# Reshaping an antibody Fv against a halobacterial output domain

The target was a halobacterial output domain-containing protein from Halogeometricum, possibly just one domain of it. All structures and binding outcomes here are computed predictions; none came from an assay.

Target sequence: MLPASIVSLVAELENVGVTEIPPLASAIDPDALVTLFDKPNASPSVLEFDYAGYRIVIKGDGNVHALEASPVELCNAD

Starting Fv: VH: QVQLQQSGTELVMPGASVKMSCKASGYDFEDHDMHWVKQRPGQGLEWIGSITPLLDRTSHNEKFKGKATLTVDESSSTAYMQLSSLTSEDSAVYFCSRGARGGRGFGYWGQGTSVTVSS VL: DIVLTQSPAILSVSPGERVSFSCRASQNINNYLHWYQQRTNESPRLIIKYATTLESGIPSRFSGSGSGTDFTLSINSVESEDIADYYCQQSLFYPLTFGGGTKLELK

The two are predicted to dock like this:
């Protein structure tokens, strides 16, 4: 199940138990995730969000990737 | 074990272009950004930019926009950087680097590609 | 751009001495500061990540401290293999930037 896969991936990368990382709900609505990827033809091509210090990327096929968090852009207005 | 193997030394004429490679092994290539760093002789380090292979998305240091073009070939796990309109200021060692496990520090480095632009 | 100022430019020490390297950021970068060692004709090598965390395989004589804008790398008993250039680098803001470096040399 997609939410559990995200949590398990991050826990494995951190080498800790799933109870030792923030709940997924603190970063994104888990039920909304399931709904977005329920129909393959209606799924987004890419979904990105930050979770537990990672940049989570989910491709339209439902595969989950955890990348390094991106740096922040400095203020774009003077 | 993560390895980044860079292409060999380049001797080039001013005004030319050069394309160097960084072949990655020992990890899932698409899951990590690849960074490029410049070091001129006797000088410090400059970040050129990065590419996210999974998304084919680049971020550049504004100083190097128009100078450096970053690409990847996921099938060969290879990142490329092309430098255009070469001048003597481009003579340097260029490194590729991947972030440390679980973090942002540059934990893995290629051996560097030396570029010399003849005068 | 975030400017990282390293001082001094050169540290001359005898083996066994304690040495400290300074890195100061032009803005608050929290703990997003990393330290690298580069020996002559080698690639840089990550030694401290997130200001204080020792990278795997790095000798325990290396340590890092600081947060915000003032950061320090320390070697509590310098060995000859520690002769190198040392760089700090911030990873919070684009563009990623390095300090100008500090050269560690033997007296």
């Amino acid at each position: 199940m997609l939410p559990a896969s995200i949590v398990s991936l991050v826990a494995e990368l951190e080498n800790v138990g799933v109870t030792e990382i923030p709940p997924l709900a603190s970063a994104i609505d888990p039920d909304a995730l399931v709904t977005l990827f329920d129909k393959p033809n209606a799924s987004p091509s890419v979904l990105e969000f930050d979770y537990a210090g990672y940049r989570i990327v989910i491709k339209g096929d439902g595969n989950v990737h955890a990348l390094e968090a991106s740096p922040v852009e400095l203020c774009n207005a003077d | 074990q993560v390895q980044l193997q860079q292409s060999g030394t380049e001797l080039v004429m001013p005004g030319a272009s050069v394309k160097m490679s960084c072949k990655a092994s020992g990890y899932d290539f698409e899951d990590h950004d690849m960074h490029w760093v410049k070091q001129r002789p006797g000088q410090g380090l400059e970040w050129i930019g990065s590419i996210t292979p999974l998304l084919d998305r680049t971020s550049h240091n504004e100083k190097f926009k128009g100078k450096a073009t970053l690409t990847v070939d996921e099938s060969s796990s290879t990142a490329y950087m092309q430098l255009s309109s070469l001048t003597s200021e481009d003579s340097a060692v260029y490194f590729c680097s991947r972030g440390a496990r679980g973090g942002r520090g540059f934990g893995y480095w290629g051996q560097g590609t030396s570029v010399t632009v003849s005068s | 751009d975030i400017v990282l100022t390293q001082s001094p430019a050169i540290l001359s020490v005898s083996p066994g001495e304690r040495v400290s390297f300074s890195c100061r950021a032009s803005q608050n970068i929290n703990n997003y500061l990393h330290w690298y060692q580069q020996r002559t004709n080698e690639s840089p090598r990550l030694i401290i990540k997130y200001a204080t965390t020792l990278e795997s395989g790095i000798p325990s004589r290396f340590s890092g401290s600081g947060s915000g804008t003032d950061f320090t790398l320390s070697i509590n008993s310098v060995e000859s293999e520690d002769i190198a250039d040392y760089y700090c680098q911030q990873s919070l803001f684009y563009p990623l930037t390095f300090g100008g470096g500090t050269k560690l040399e033997l007296k």

Binder residues are marked HC (heavy chain) or LC (light chain), and unmarked residues are the target's. Numbering runs sequentially along each chain.

The starting heavy chain lay against the target's strands. HC L54 and HC L55 covered a patch around V57, while HC R57 paired with E48. HC D33 formed a salt bridge with R55, close to the like charge of E68. The light chain's CDR-L3 held the loop from P71 to L74.

## Mutant 1: HC L54→G/G99→F

HC L54, in CDR-H2, had rested on V57, H65 and L67, while HC G99, in CDR-H3, grazed E68. The mutant ranked far worse than the start. No reliable pose emerged, perhaps because a hydrophobic anchor was gone or the new ring crowded CDR-H3.

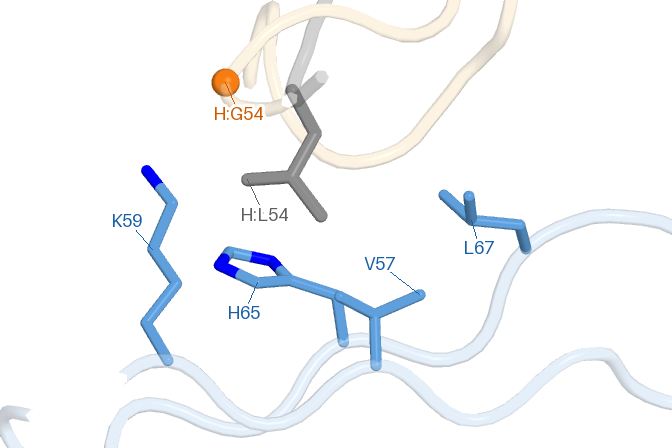
HC L54→G near V57, K59, H65 and L67, with the old side chain gray, the new orange and target residues blue. The close-ups each come from a single predicted structure, whose polar contacts are dashed; a bond that most other predictions lack is treated as absent in the text.

## Mutant 2: HC F106→W/LC L96→M

HC F106, in CDR-H3, had no lasting target contact, and LC L96 lay against P71. The pair gave a predicted gain and became the running best. The tryptophan hydrogen-bonded to E68, which phenylalanine's ring cannot do, and the methionine kept P71. CDR-H3 also gained backbone bonds to G53, A66 and L67. Better seating of that loop may explain the gain.

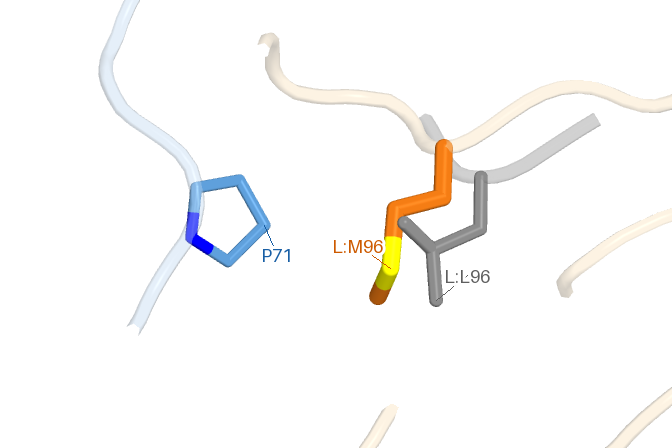
LC L96→M beside P71.

## Mutant 3: HC T52→L/R57→Y

In CDR-H2, HC T52 had hydrogen-bonded to R55, and HC R57 had formed the E48 salt bridge. A large predicted loss followed. The leucine moved onto L67, and the tyrosine still bonded to E48, but without a charge. Neither apparently made up for the polar pairings given up.

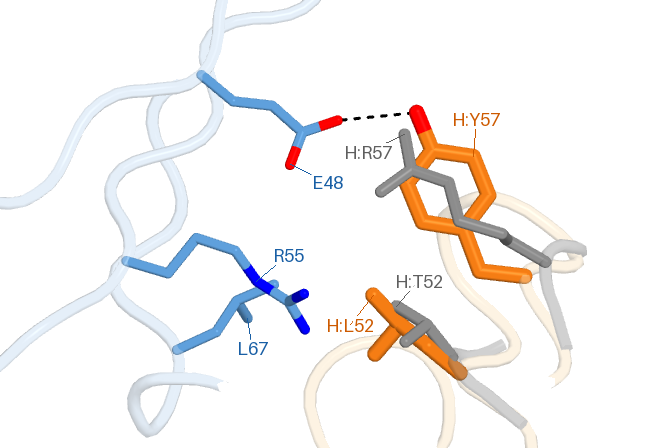
HC T52→L/R57→Y with E48, R55 and L67.

## Mutant 4: HC A100→Y/G103→R

Both CDR-H3 residues had bonded through their backbones, HC A100 to E68 and HC G103 to G53 and A69. This mutant ranked better, and both changes were kept. The tyrosine only brushed E68, and the arginine lay against G53. Meanwhile HC R101 reached Y54 and HC G102 bonded to A69, suggesting that the benefit came from a rearranged loop.

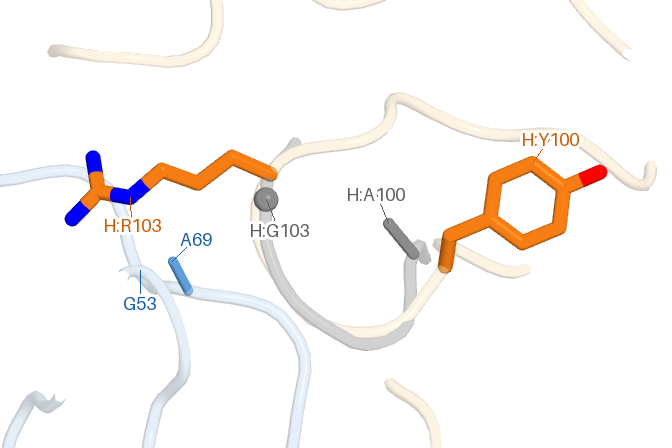
HC A100→Y/G103→R with G53 and A69.

## Mutant 5: HC Y100→F/R103→H

HC Y100 had skimmed E68, and HC R103 had leaned on G53. The result ranked worse than the running best. The phenylalanine still skimmed E68, but the histidine left G53, and HC G102 lost its backbone bonds to L67 and A69. The loop's tip had probably loosened.

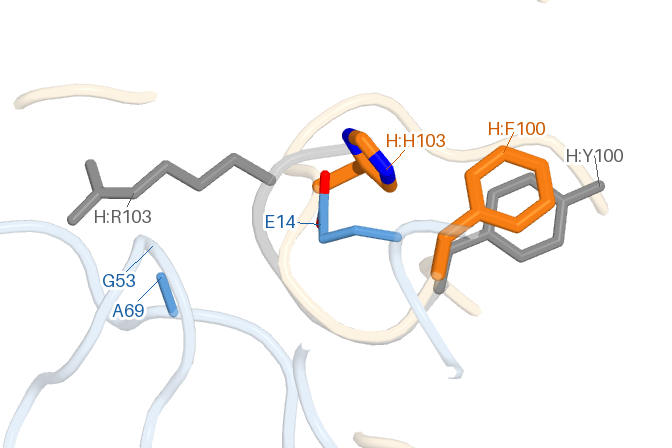
HC Y100→F/R103→H with E14, G53 and A69.

## Mutant 6: HC D31→S/L55→F

HC D31, in CDR-H1, had hydrogen-bonded to H65, and HC L55 had covered V46 and V57. The predicted loss was large. Serine hardly reached H65, phenylalanine kept only V57, and neighboring HC L54 slipped off L67. The shorter polar group, the bulkier ring or both may have spoiled the fit.

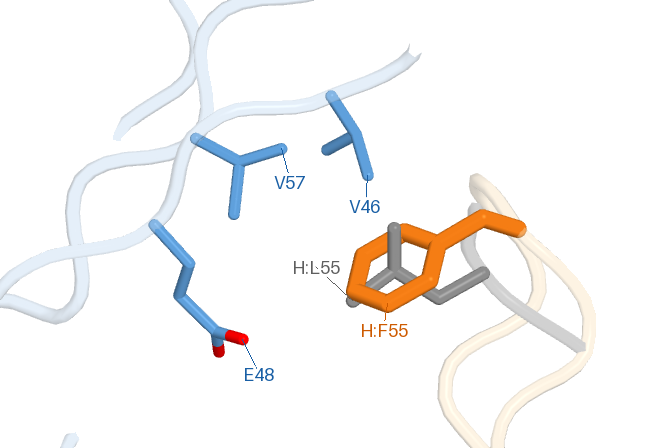
HC L55→F with V46, E48 and V57.

## Mutant 7: HC G99→V/R101→Y

HC G99 had sat just within reach of E68, while HC R101 lay along L13 and Y54 and bonded to the A66 backbone. This combination ranked far worse. Valine added nothing, and tyrosine found no stable partner. The bonds from HC G102 and HC W106 vanished too, as though CDR-H3 had been unseated.

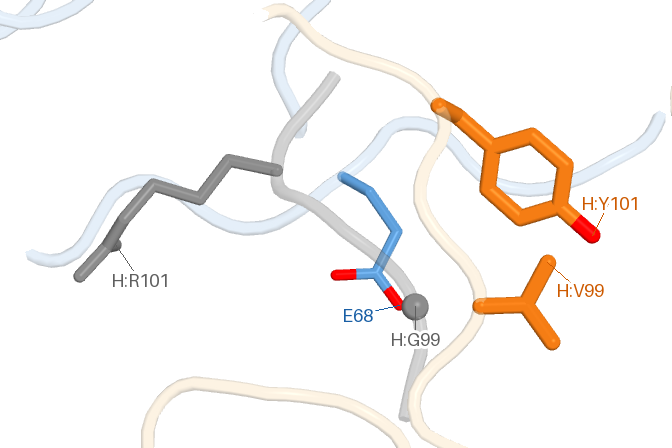
HC G99→V/R101→Y near E68, with the old binder laid onto the new pose.

## Mutant 8: HC R103→F/LC Y94→I

HC R103 had contacted G53. LC Y94, in CDR-L3, had covered P71, V72 and E73 and made a backbone bond to V72. Together the changes brought a large predicted loss. Isoleucine kept that bond but lost the V72 packing. Phenylalanine left G53, and HC G102 released A69, as in mutant 5, hinting that arginine suited the tip better than a ring.

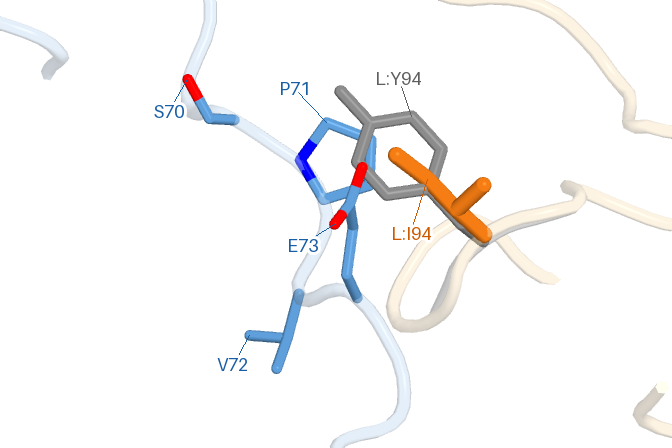
LC Y94→I with S70, P71, V72 and E73.

## Mutant 9: HC D33→N/LC Y32→D

HC D33, in CDR-H1, had paired with R55 while pressing against E68. LC Y32, in CDR-L1, had no persistent contact. The mutant ranked better and became the running best. Asparagine hydrogen-bonded to E68, although the salt bridge and HC T52's bond to R55 were lost. Replacing repulsion with a hydrogen bond likely helped, but the aspartate, still out of contact, may have contributed indirectly.

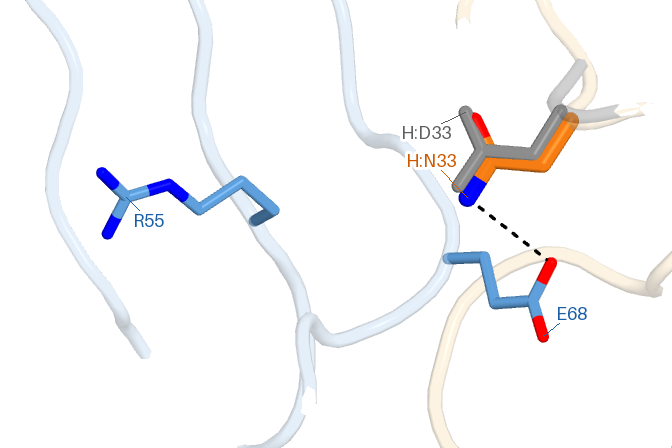
HC D33→N with R55 and E68.

## Mutant 10: HC D31→Y/G102→I

HC D31 had bonded to H65, and HC G102 to the backbone of L67 and A69. The design ranked far worse. Tyrosine merely rested on H65, while isoleucine traded the backbone bonds for packing on G53 and Y54. HC R104 also lost a salt bridge to E14. A side chain at the glycine's position may prevent close approach.

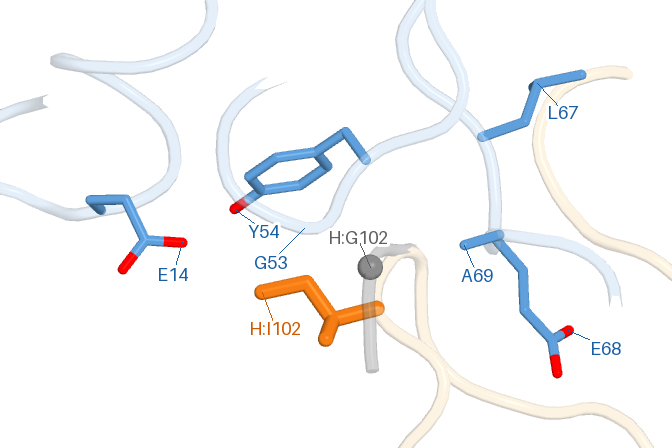
HC G102→I with E14, G53, Y54, L67, E68 and A69.

## Mutant 11: HC G102→D/LC Y94→W

HC G102 had held L67 and A69, and LC Y94 had spanned P71 to E73. The prediction was a large loss. Tryptophan added a bond to the P71 backbone but lost the V72 packing. Aspartate gave up the glycine's bonds and sat near E14, where repulsion probably added to the cost.

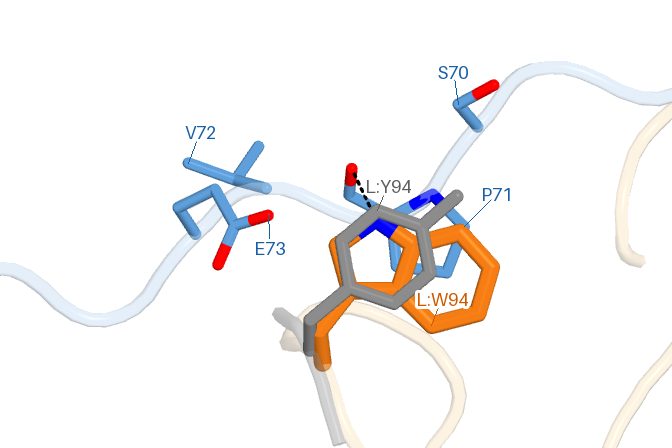
LC Y94→W with S70, P71, V72 and E73.

## Mutant 12: HC M34→I/G102→D

HC M34, in CDR-H1, had made no regular target contact, whereas HC G102 paired with the target's backbone. This too ranked far worse. Isoleucine stayed out of contact, aspartate again approached E14, and CDR-H1 lost bonds to H65 and E68. Since differing partners and replacements gave similar results, losing the glycine was the likeliest common cause.

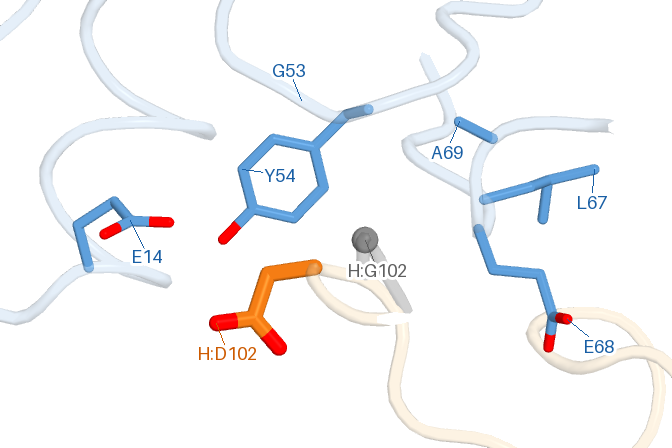
HC G102→D with E14, G53, Y54, L67, E68 and A69.

## Mutant 13: HC G99→A/LC Y94→W

HC G99 had lightly touched E68, and LC Y94 had lain along the P71 loop. The pair ranked worse. Alanine packed against E68, and tryptophan kept the tyrosine's contacts while bonding to P71. However, HC N33 lost E68, suggesting that these additions disturbed a more useful interaction.

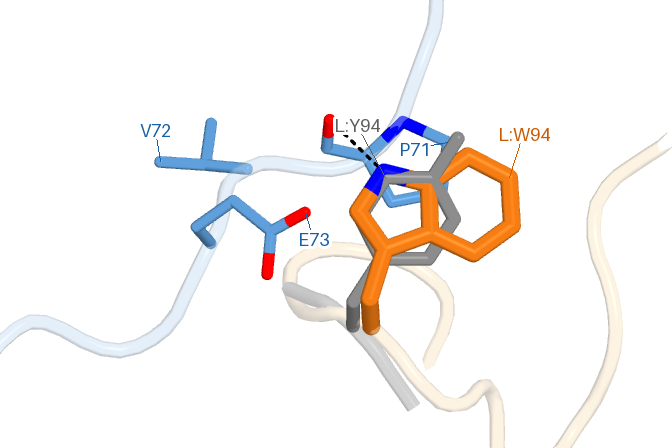
LC Y94→W with P71, V72 and E73.

## Mutant 14: LC S91→L/Y94→W

In CDR-L3, LC S91 had grazed P71, which LC Y94 covered along with V72 and E73. A predicted loss resulted. Leucine gained no packing, and tryptophan again bonded to P71. HC N33 once more let go of E68, though the local contacts did not show why.

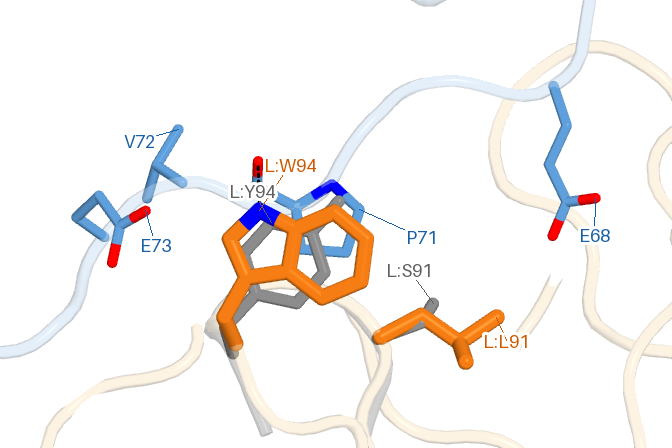
LC S91→L/Y94→W with E68, P71, V72 and E73.

## Mutant 15: HC G99→A/LC S91→L

HC G99 and LC S91 had only fringe contacts, with E68 and P71 respectively. The mutant ranked worse. Alanine met E68 and leucine still just brushed P71, while HC N33 lost its bond and HC R101 left L13 and Y54. Extra bulk may have shifted the interface, but no single change explained mutants 13 to 15.

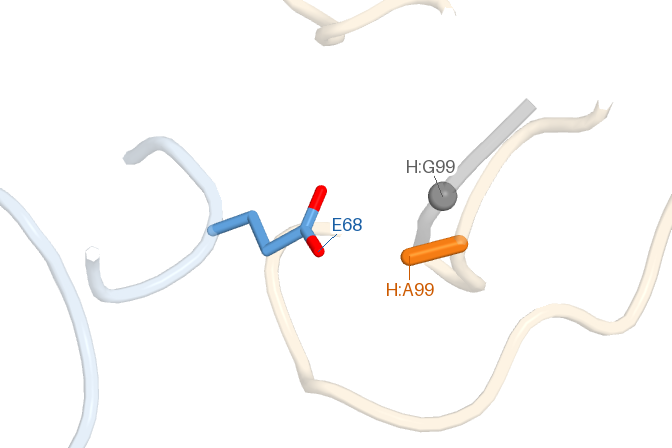
HC G99→A beside E68.

## Mutant 16: HC Y100→L/LC Y94→W

HC Y100 had scarcely touched E68, while LC Y94 covered P71 to E73. This one ranked far worse. Tryptophan bonded to P71 as before, and leucine made no lasting contact. HC N33 lost its E68 bond, and HC R101 lost Y54 and A66. The HC tyrosine may therefore have supported the shape of CDR-H3.

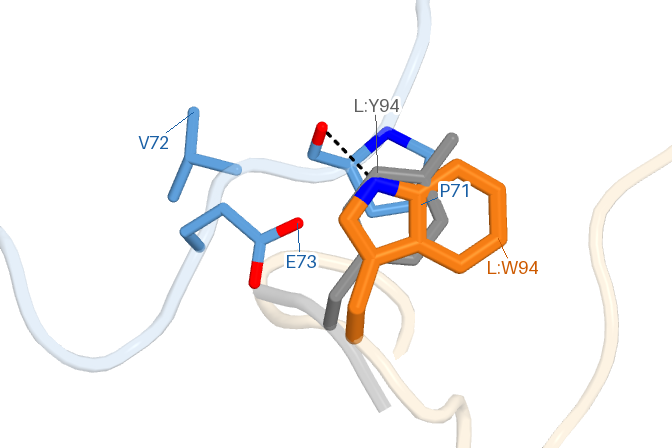
LC Y94→W with P71, V72 and E73.

## The final design

Mutant 9 was the overall best, carrying HC D33→N/A100→Y/G103→R/F106→W and LC Y32→D/L96→M. It ranked far better than the start, with a confidently predicted interface.

Final Fv: VH: QVQLQQSGTELVMPGASVKMSCKASGYDFEDHNMHWVKQRPGQGLEWIGSITPLLDRTSHNEKFKGKATLTVDESSSTAYMQLSSLTSEDSAVYFCSRGYRGRRGWGYWGQGTSVTVSS VL: DIVLTQSPAILSVSPGERVSFSCRASQNINNDLHWYQQRTNESPRLIIKYATTLESGIPSRFSGSGSGTDFTLSINSVESEDIADYYCQQSLFYPMTFGGGTKLELK

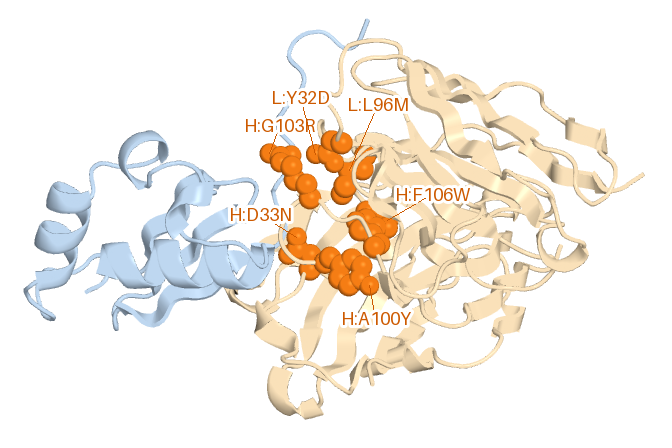
The final complex, with the target pale blue, the binder pale orange and side chains differing from the start as orange spheres.

## What the target wants

Changes came in pairs, so individual preferences remain inferences. Around E68, the predictions favor hydrogen-bond donors at HC N33, HC H35 and HC W106. In CDR-H3 they favor HC G102 for backbone pairing with L67 and A69, and HC Y100 as likely support. Arginines suit the rest of the tip, with HC R101 on L13 and Y54, HC R103 on G53, and HC R104 opposite E14.

On the strands, they favor HC L54 and HC L55 over V57, with HC D31 bonding to H65 and HC R57 pairing with E48. The P71 to L74 loop suits hydrophobic cover from LC I2, LC F93, LC Y94 and LC M96, plus backbone bonds from CDR-L3 to V72.

The predictions disfavor acidic groups facing E14 or E68, side chains at HC G99 or HC G102, and rings replacing the arginines. An added contact, such as the tryptophan's bond to P71, brought no predicted gain when the bonds around E68 suffered.